Target, the phosphate-specific transport system accessory protein PhoU from a Chloroflexota bacterium: MASLRSPTNILEVTDSGLLRLGDMVAQALEGALKALARSDLALADRVVRDDLEVNRLRYQLEEELVRRLSAAGGEEPRSLVGALYVLPELERMGDHAEGIAKVALMLGPHPTLKVPGVITEMGDRTLSMVNRALTALNKRDASLARALCREDDDIDALYDRAYQELISTMVGDPRHIAEATYMLWVTHNLERIADRATNVCERVVYLVTGHVEELNVSKY

Starting design, a 68-residue minibinder: SMFDEFLEFFRRLRQHFPTPASARLVLRQVIAFKIKDGMDNEDEDKGIIRVFGASDDELDEMIREIRQ

The two are predicted to dock like this:
């Protein structure tokens, strides 16, 4: 039952909770993107409702981490502090995914503009970044974490293309302003999620190497 | 805050619209999203006024129009 060396069980419980929260956030993003593309208001409503559970789990894990930091034993404070840094990043990704679902609700069942292909591509890449950031966190994979930070440049390029395309659409026909402004808000939320995925990756590198590294210096 | 990011994003977007009518449409979408999201408090109204230069009367009128 108990082992002389079972301090690693504390770390496994922390990782399981973080990965569960991360999975919920990835599912929220995927659901929001599907709701937007399909005008699926029932799915959008579910994403918005489920964000309450993302928020509850975040605070539950934070309380658990604080309790474990306060406990006698002094085991792996760097891992626990790292988890406390990752929690708000994941929760904010969930907030942005909820924002995308709310755009689907604002557009309603019969939008006149189709979601631009550049936004669909941006969504697919952002979801891939989130899932791979969670893999890097789970496996403590600093090499993957560093590679993912370089992928942020691809998101920035897609953001610029989407911005230019939607601005042109709105300037060319004011009747498109309502729907196109919400589409631009989608691109903002996707860029924010990708940026937060790189923050998770920076924390993974810290957890592995013990050194703080700025992996996306061009952000400044 | 998320609302401050939202306001700043749409403020920059509005700069691309050369006519008052087009700029008003952008402001209208900001207010519609605010109402739908439940961001309906005095601090948020002051933020819209500060960022977009709307008067209190313009904001109140748009809110009434959207809620109809």
């Amino acid at each position: 039952m108990a082992s002389l060396r079972s301090p690693t069980n504390i770390l496994e419980v922390t990782d399981s909770g973080l990965l569960r929260l991360g999975d919920m956030v990835a599912q929220a993003l995927e659901g929001a993107l599907k709701a937007l593309a399909r005008s699926d208001l029932a799915l959008a409503d579910r994403v918005v409702r489920d964000d309450l559970e993302v928020n509850r789990l975040r605070y539950q894990l934070e309380e658990e981490l604080v309790r474990r930091l306060s406990a006698a034993g002094g085991e792996e404070p760097r891992s626990l502090v790292g988890a406390l840094y990752v929690l708000p990043e994941l929760e904010r990704m969930g907030d942005h995914a909820e924002g995308i679902a709310k755009v689907a609700l604002m557009l309603g069942p019969h939008p006149t503009l189709k979601v631009p292909g550049v936004i669909t591509e941006m969504g697919d890449r952002t979801l891939s970044m989130v899932n791979r950031a969670l893999t890097a966190l789970n496996k403590r994979d600093a090499s993957l974490a560093r590679a993912l930070c370089r992928e942020d440049d691809d998101i920035d390029a897609l953001y610029d293309r989407a911005y230019q395309e939607l601005i042109s659409t709105m300037v060319g026909d004011p009747r498109h302003i309502a729907e196109a402004t919400y589409m631009l808000w989608v691109t903002h939320n996707l860029e924010r999620i990708a940026d937060r995925a790189t923050n998770v990756c920076e924390r993974v590198v810290y957890l592995v190497t013990g050194h703080v590294e700025e992996l996306n210096v061009s952000k400044y | 805050s998320m609302f401050d990011e939202f306001l700043e994003f749409f403020r920059r977007l509005r700069q691309h619209f050369p006519t008052p009518a087009s700029a008003r449409l952008v402001l209208r979408q900001v207010i519609a999203f605010k109402i739908k999201d439940g961001m309906d408090n005095e601090d948020e109204d002051k933020g819209i006024i500060r960022v977009f230069g709307a008067s209190d009367d313009e904001l109140d009128e748009m809110i009434r129009e959207i809620r109809q």

The site lay on helices of PhoU. Binder helix 1 placed Phe6, Phe9, Phe10 and Leu13 against a largely nonpolar surface formed by target Met170, Thr181, Leu184 and Trp185. On either side, binder Glu5 and His16 hydrogen-bonded to target His188 and Tyr163, respectively. Binder helix 2 covered target Met106, Ile177, Ala178 and Tyr182, and its Asp37 formed a salt bridge with target Lys102. All structures and binding effects were computed rather than measured.

## Round 1: F6I/F17L

F6I/F17L seemed to diminish predicted affinity, and the starting design remained the running best. Binder Phe6 had rested on target Trp185, and binder Phe17, in the loop after helix 1, on target Met170 and Ile177. The variant could not be placed reliably; its smaller aliphatic side chains may have covered these surfaces less well.

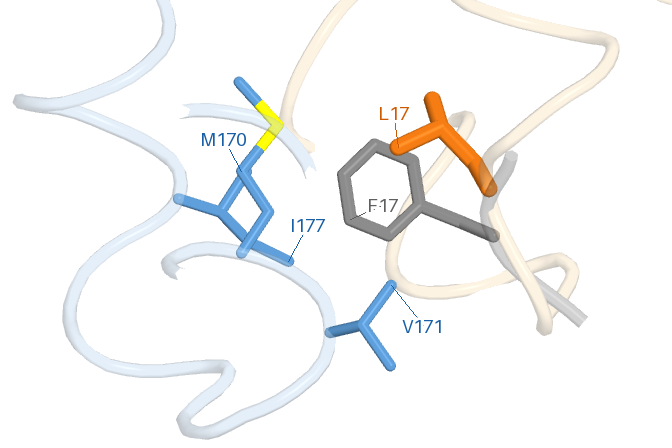
F17L near target Met170, Val171 and Ile177, with the old side chain gray, the new one orange and target residues blue. Each close-up shows one of several predicted models, with close polar atoms joined by dashes; the text goes by what most predictions agree on, which may be fewer bonds.

## Round 2: F33L/D37Q

F33L/D37Q, within binder helix 2, was predicted to strongly favor binding and became the running best. Binder Leu33 retained the phenylalanine's contacts with target Met106 and Tyr182 but exchanged Lys102 for Ala178. Binder Gln37 lay against target Met106, replacing the salt bridge to Lys102. The pose shifted, bringing binder Leu25 onto target Pro174 and binder Val26 onto target Ile177. A less bulky, less charged face plausibly suited this nonpolar patch, although neither mutation was tested alone.

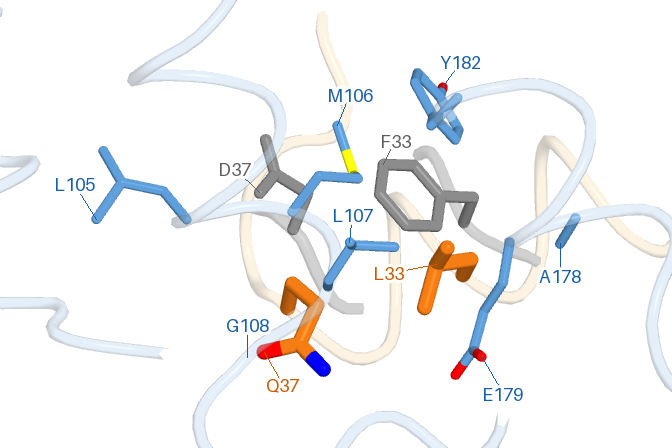
F33L/D37Q near target Met106, Ala178 and Tyr182, with the old binder superposed on the new pose.

## Round 3: M2E/K34L

Calculations indicated that M2E/K34L strongly disfavored complex formation, and it was discarded. Binder Met2 had touched target Asp95 and His96, and binder Lys34 had touched target Met106. Neither replacement held a stable contact, and the binder moved. Glutamate may have been repelled by target Asp95.

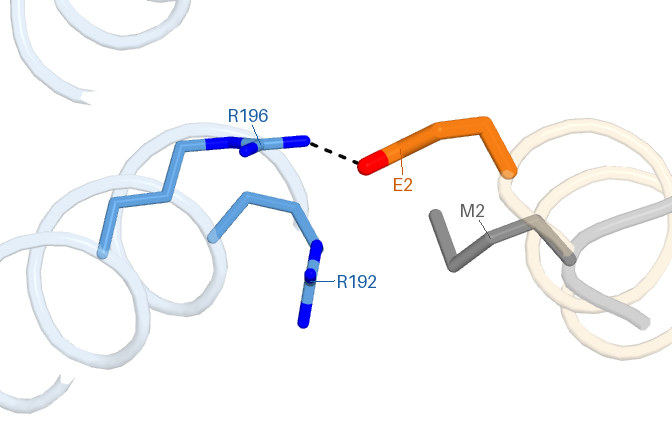
M2E with target Arg192 and Arg196, the old binder superposed on the new pose.

## Round 4: M2E/E5F

The helix 1 mutations M2E/E5F greatly weakened predicted binding and were not kept. They removed both the methionine lying on target Asp95 and His96 and the glutamate that hydrogen-bonded to target His188. No dependable pose emerged, but a phenylalanine side chain could not have supplied that bond.

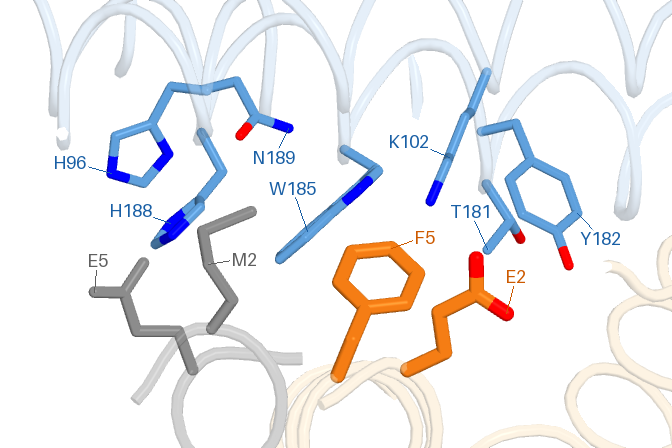
M2E/E5F superposed on the earlier pose, near target His96, Trp185 and His188.

## Round 5: E5D/F6L

With E5D/F6L in place, the target was predicted to be engaged far worse than by the running best, which was retained. Binder Asp5 touched target His188 without the hydrogen bond, and binder Leu6 still met target Trp185. The pose shifted, separating binder Leu13 from target Met170. Both mutations were conservative, suggesting that reach and shape mattered here.

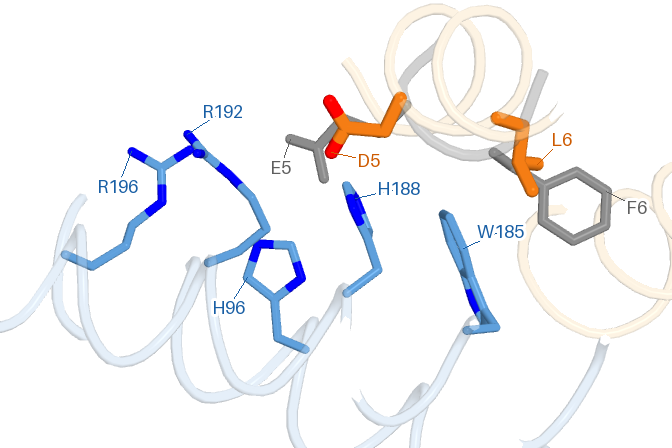
E5D/F6L near target His96, Trp185 and His188.

## Round 6: M2R/F17N

M2R/F17N appeared to diminish computed affinity sharply and was dropped. The binder adopted a different pose. Its residue 2 left target Asp95 and His96 for Tyr220 and a hydrogen bond to the Ser218 backbone, while its residue 17 left target Met170 and only grazed Val66 and Ser70 of the target. The two nonpolar side chains had probably helped anchor the ends of helix 1.

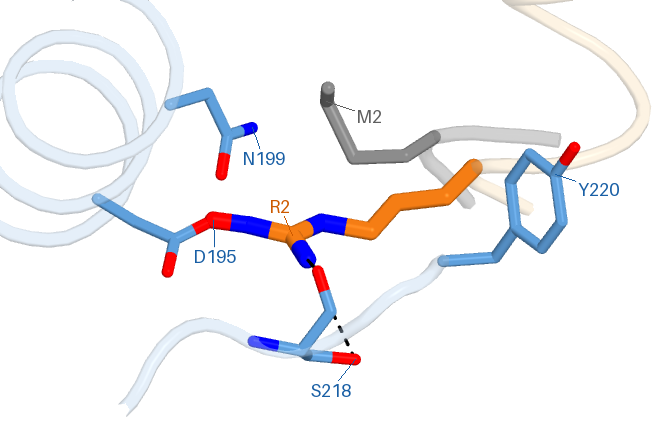
M2R near target Ser218 and Tyr220, with the old binder superposed on the new pose.

## Round 7: F9D/R12I

F9D/R12I, within the binding face of helix 1, strongly disfavored modelled binding and was rejected. Binder Phe9 had covered target Thr181, Leu184 and Trp185, while binder Arg12 had hydrogen-bonded to target Tyr159 and leaned on Tyr163. The variant's placement was uncertain, but burying a carboxylate in the nonpolar center of the site would likely be costly.

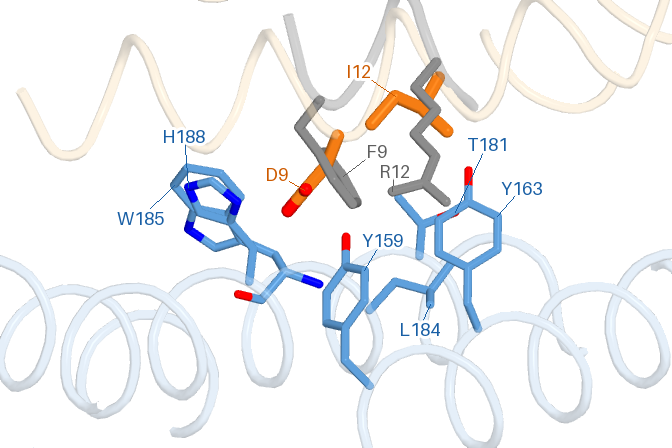
F9D/R12I superposed on the earlier pose, near target Tyr159, Tyr163, Leu184 and Trp185.

## Round 8: F9L/F10N

By calculation, F9L/F10N strongly disfavored complex formation, so the running best stood. Binder Leu9 kept target Leu184 and reached Tyr163 but lost Thr181 and Trp185. Binder Asn10 did not maintain the phenylalanine's contact with target Thr181, and the pose shifted. A polar amide may have disrupted the hydrophobic face of helix 1.

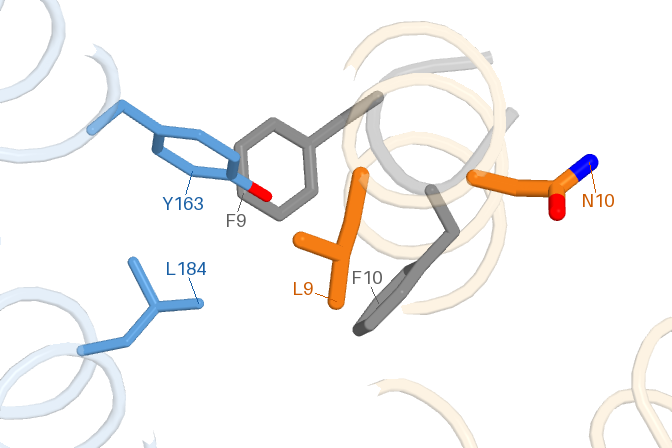
F9L/F10N near target Tyr163 and Leu184, with the old binder superposed on the new pose.

## Round 9: Q15R/V30L

The paired mutations Q15R/V30L greatly weakened predicted binding and were set aside. Binder residue 15 had no persistent target contact in either form. In helix 2, binder Val30 had sat against target Thr181 and Tyr182, whereas Leu30 only brushed Thr181. Binder Phe9, Phe10 and Leu13 all lost that threonine as the pose shifted, suggesting that the longer leucine fitted poorly.

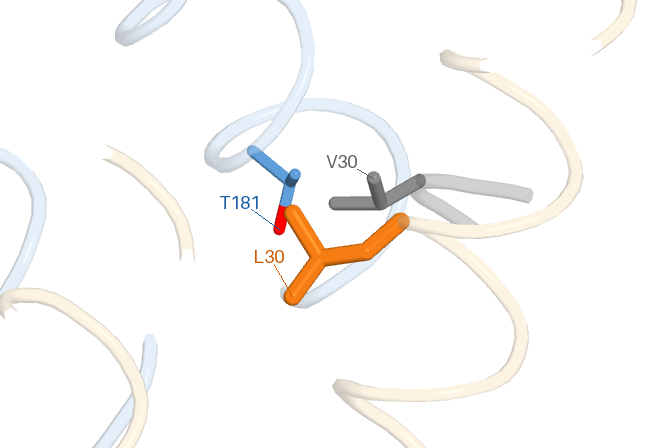
V30L near target Thr181, with the old binder superposed on the new pose.

## Round 10: F6I/L13V

With F6I/L13V in place, modelled engagement was far poorer than for the running best, and the pair was dropped. Binder Phe6 had contacted target Trp185, and binder Leu13 had spanned target Met170 and Thr181. No reliable pose was obtained. Both replacements were smaller and β-branched, which could have reduced reach and destabilized the helix.

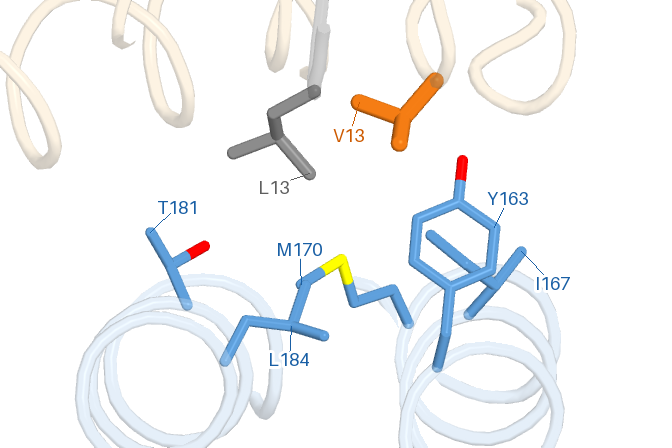
L13V near target Met170, Thr181 and Leu184.

## Round 11: F6L/R12T

F6L/R12T seemed to diminish predicted affinity severely and was not retained. It removed the binder's ring against target Trp185 and the long side chain that reached target Tyr159 and Tyr163. The new contacts could not be assigned, but the result again suggested a preference for an aromatic residue at binder position 6.

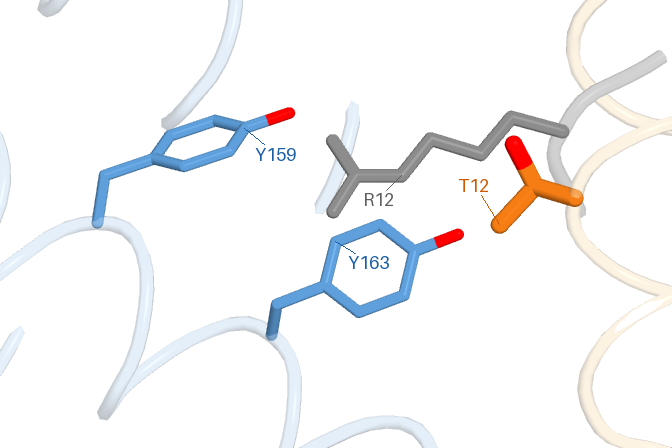
R12T superposed on the earlier pose, near target Tyr159 and Tyr163.

## Round 12: L33F/K34L

L33F/K34L, within the binding region of helix 2, was computed to strongly disfavor binding and was discarded. Binder Leu33 had contacted target Met106, Ala178 and Tyr182, with binder Lys34 also on Met106. The variant had no well-defined pose. Because the starting design had accommodated Phe33, losing Lys34 may have contributed.

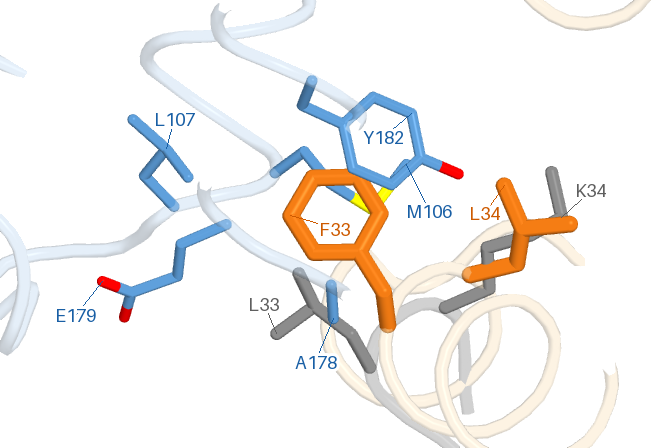
L33F/K34L superposed on the earlier pose, near target Met106, Ala178 and Tyr182.

## Round 13: R12K/I49A

Calculations indicated that R12K/I49A favored complex formation, and it became the running best. Binder Lys12 lacked the arginine's hydrogen bond to target Tyr159 and only skimmed Tyr163. Binder residue 49, in helix 3, had no stable target contact before or after. These contacts did not explain the gain, though the hydrogen bond was evidently dispensable.

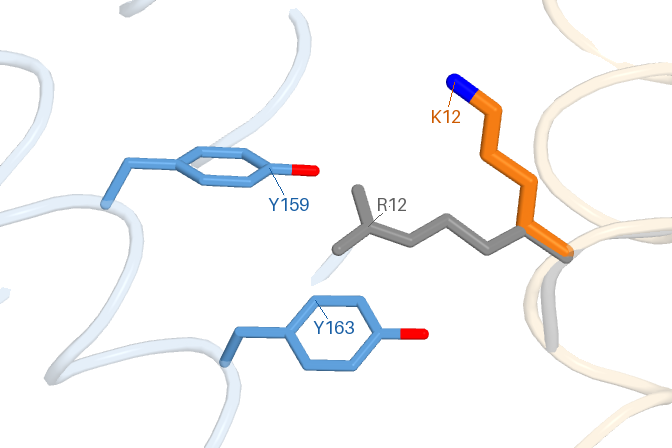
R12K near target Tyr159 and Tyr163.

## Round 14: M2F/F9I

The nonpolar exchanges M2F/F9I left predicted binding about as it was and were not carried forward. Binder Phe2 kept target His96 and traded Asp95 for Trp185. Binder Ile9 kept target Leu184 and Trp185 and traded Thr181 for His188. Both positions may tolerate other hydrophobic residues, or a gain at one may have offset a loss at the other.

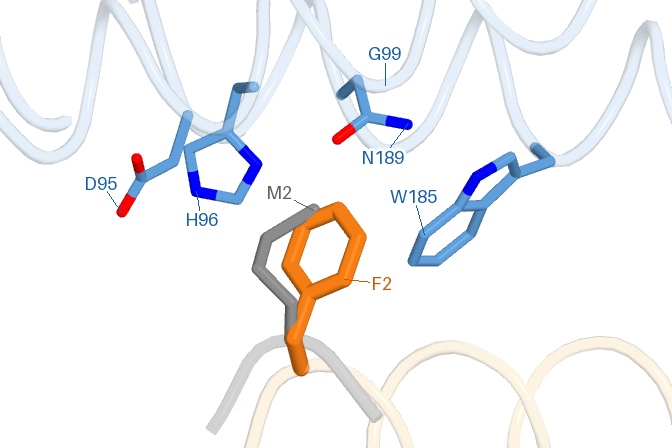
M2F near target Asp95, His96 and Trp185.

## Round 15: E5Y/L33T

With E5Y/L33T in place, the target was expected to be held far less well than by the running best, which stood. Binder Tyr5 lost the hydrogen bond to target His188 and found no lasting substitute. Binder Thr33 kept target Tyr182 but lost Met106 and Ala178, perhaps being too short to span them.

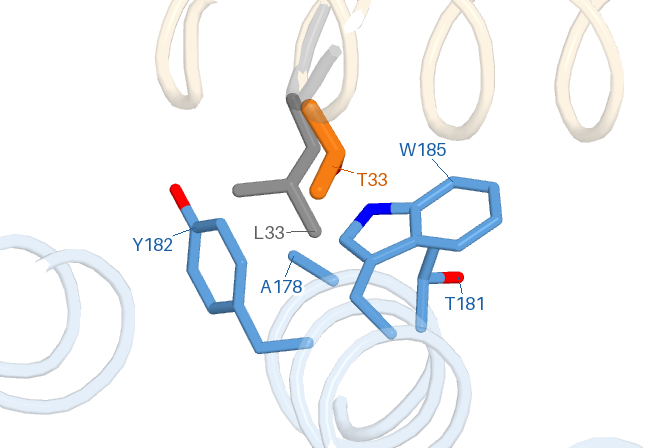
L33T near target Ala178 and Tyr182, with the old binder superposed on the new pose.

## Round 16: L33V/K34M

L33V/K34M appeared to diminish modelled affinity greatly and was rejected. Binder Val33 touched target Ala178, Thr181 and Tyr182, but neither it nor binder Met34 preserved the contact with target Met106. In the shifted pose, binder Met2 also left target Asp95 and His96. Releasing Met106 may have let the whole binder slide.

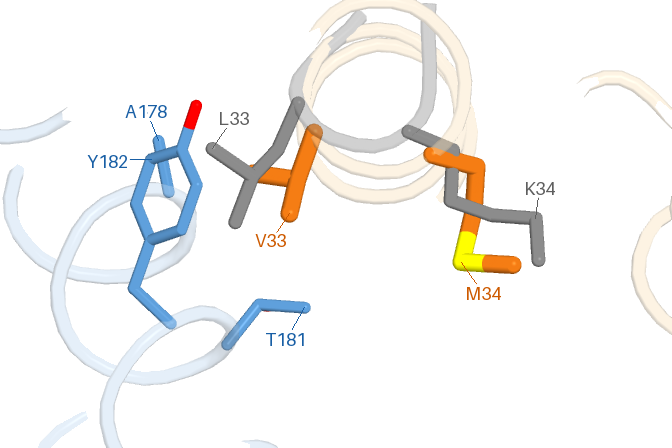
L33V/K34M near target Ala178, Thr181 and Tyr182, with the old binder superposed on the new pose.

## Round 17: F10L/L33H

F10L/L33H, within the two binding helices, favored predicted binding and became the running best. Binder His33 lost target Tyr182 but stayed against Met106 and Ala178, adding a hydrogen bond to the Met106 backbone. Binder Leu10 touched target Thr181 more lightly than phenylalanine had. Histidine's combination of packing and hydrogen bonding offered a plausible explanation, although the two mutations were not separated.

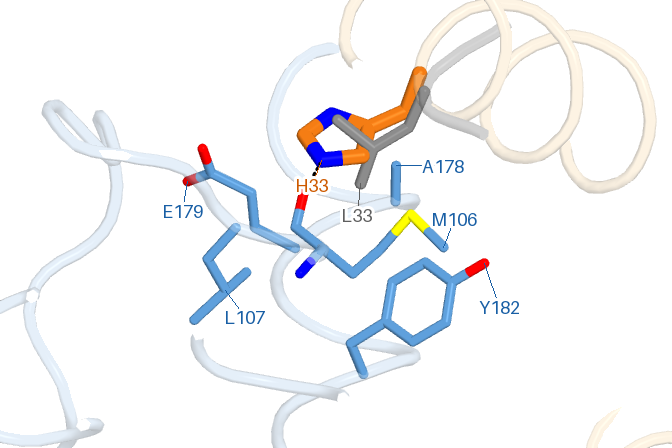
L33H near target Met106, Leu107, Ala178 and Tyr182.

## Round 18: H33I/Q37W

In the calculations, H33I/Q37W strongly disfavored complex formation, and it was not kept. Binder Ile33 lost the histidine's hydrogen bond while contacting target Met106, Leu107, Ala178 and Tyr182. Binder Trp37 bonded to the target Met106 backbone instead and extended onto Gly108 and Pro109. The broader contacts did not explain the decline; β-branching or added bulk may have strained the fit.

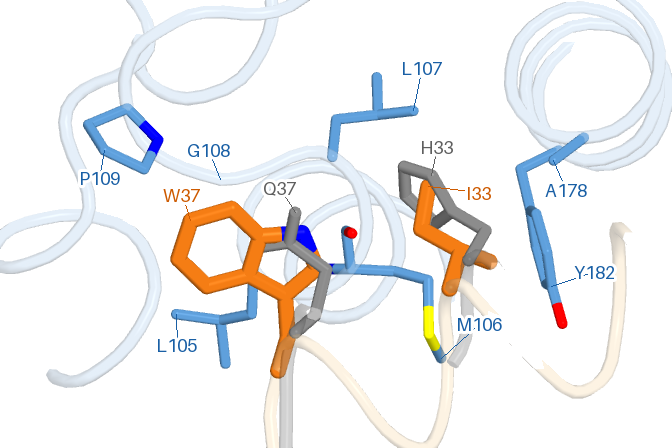
H33I/Q37W near target Met106, Gly108, Pro109 and Tyr182.

## Final design and target preferences

The overall best design came from round 17: SMFDEFLEFLRKLRQHFPTPASARLVLRQVIAHKIKQGMDNEDEDKGIARVFGASDDELDEMIREIRQ

It carried F10L/R12K/F33H/D37Q/I49A relative to the start and was predicted to bind far better, with a confidently modelled interface.

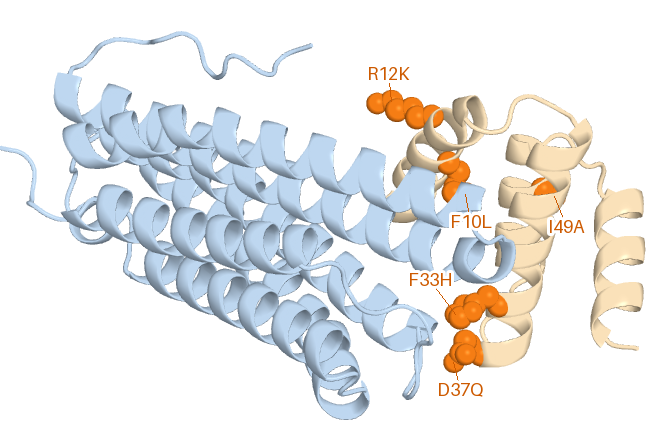
The final complex, with the target pale blue, the binder pale orange and side chains that differ from the start as orange spheres.

Because mutations came in pairs, preferences at single positions remained inferences. On binder helix 1 and the following loop, the predictions favored a continuous hydrophobic face: methionine or possibly phenylalanine at position 2 beside target His96, Phe6 on target Trp185, a bulky nonpolar residue 9 on target Leu184 and Trp185, and Leu13 and Phe17 on target Met170. Hydrogen bonds flanked this face, from binder Glu5 to target His188 and from binder His16, which was never varied, to target Tyr163.

On helix 2, binder Leu25, Val26 and Gln29, also unvaried, covered target Ile177. The predictions favored surrounding target Met106 with binder Lys34, a neutral Gln37, and leucine or a hydrogen-bonding histidine at position 33. They disfavored variants with charge at binder positions 2 or 9, asparagine at 10 or 17, an aliphatic residue at 6, leucine at 30, β-branching at 13 or 33, or any tested replacement of Glu5 or Lys34. Well-fitted coverage of target Trp185, Met170 and Met106 appeared to matter more than preserving the starting salt bridge or simply adding contacts.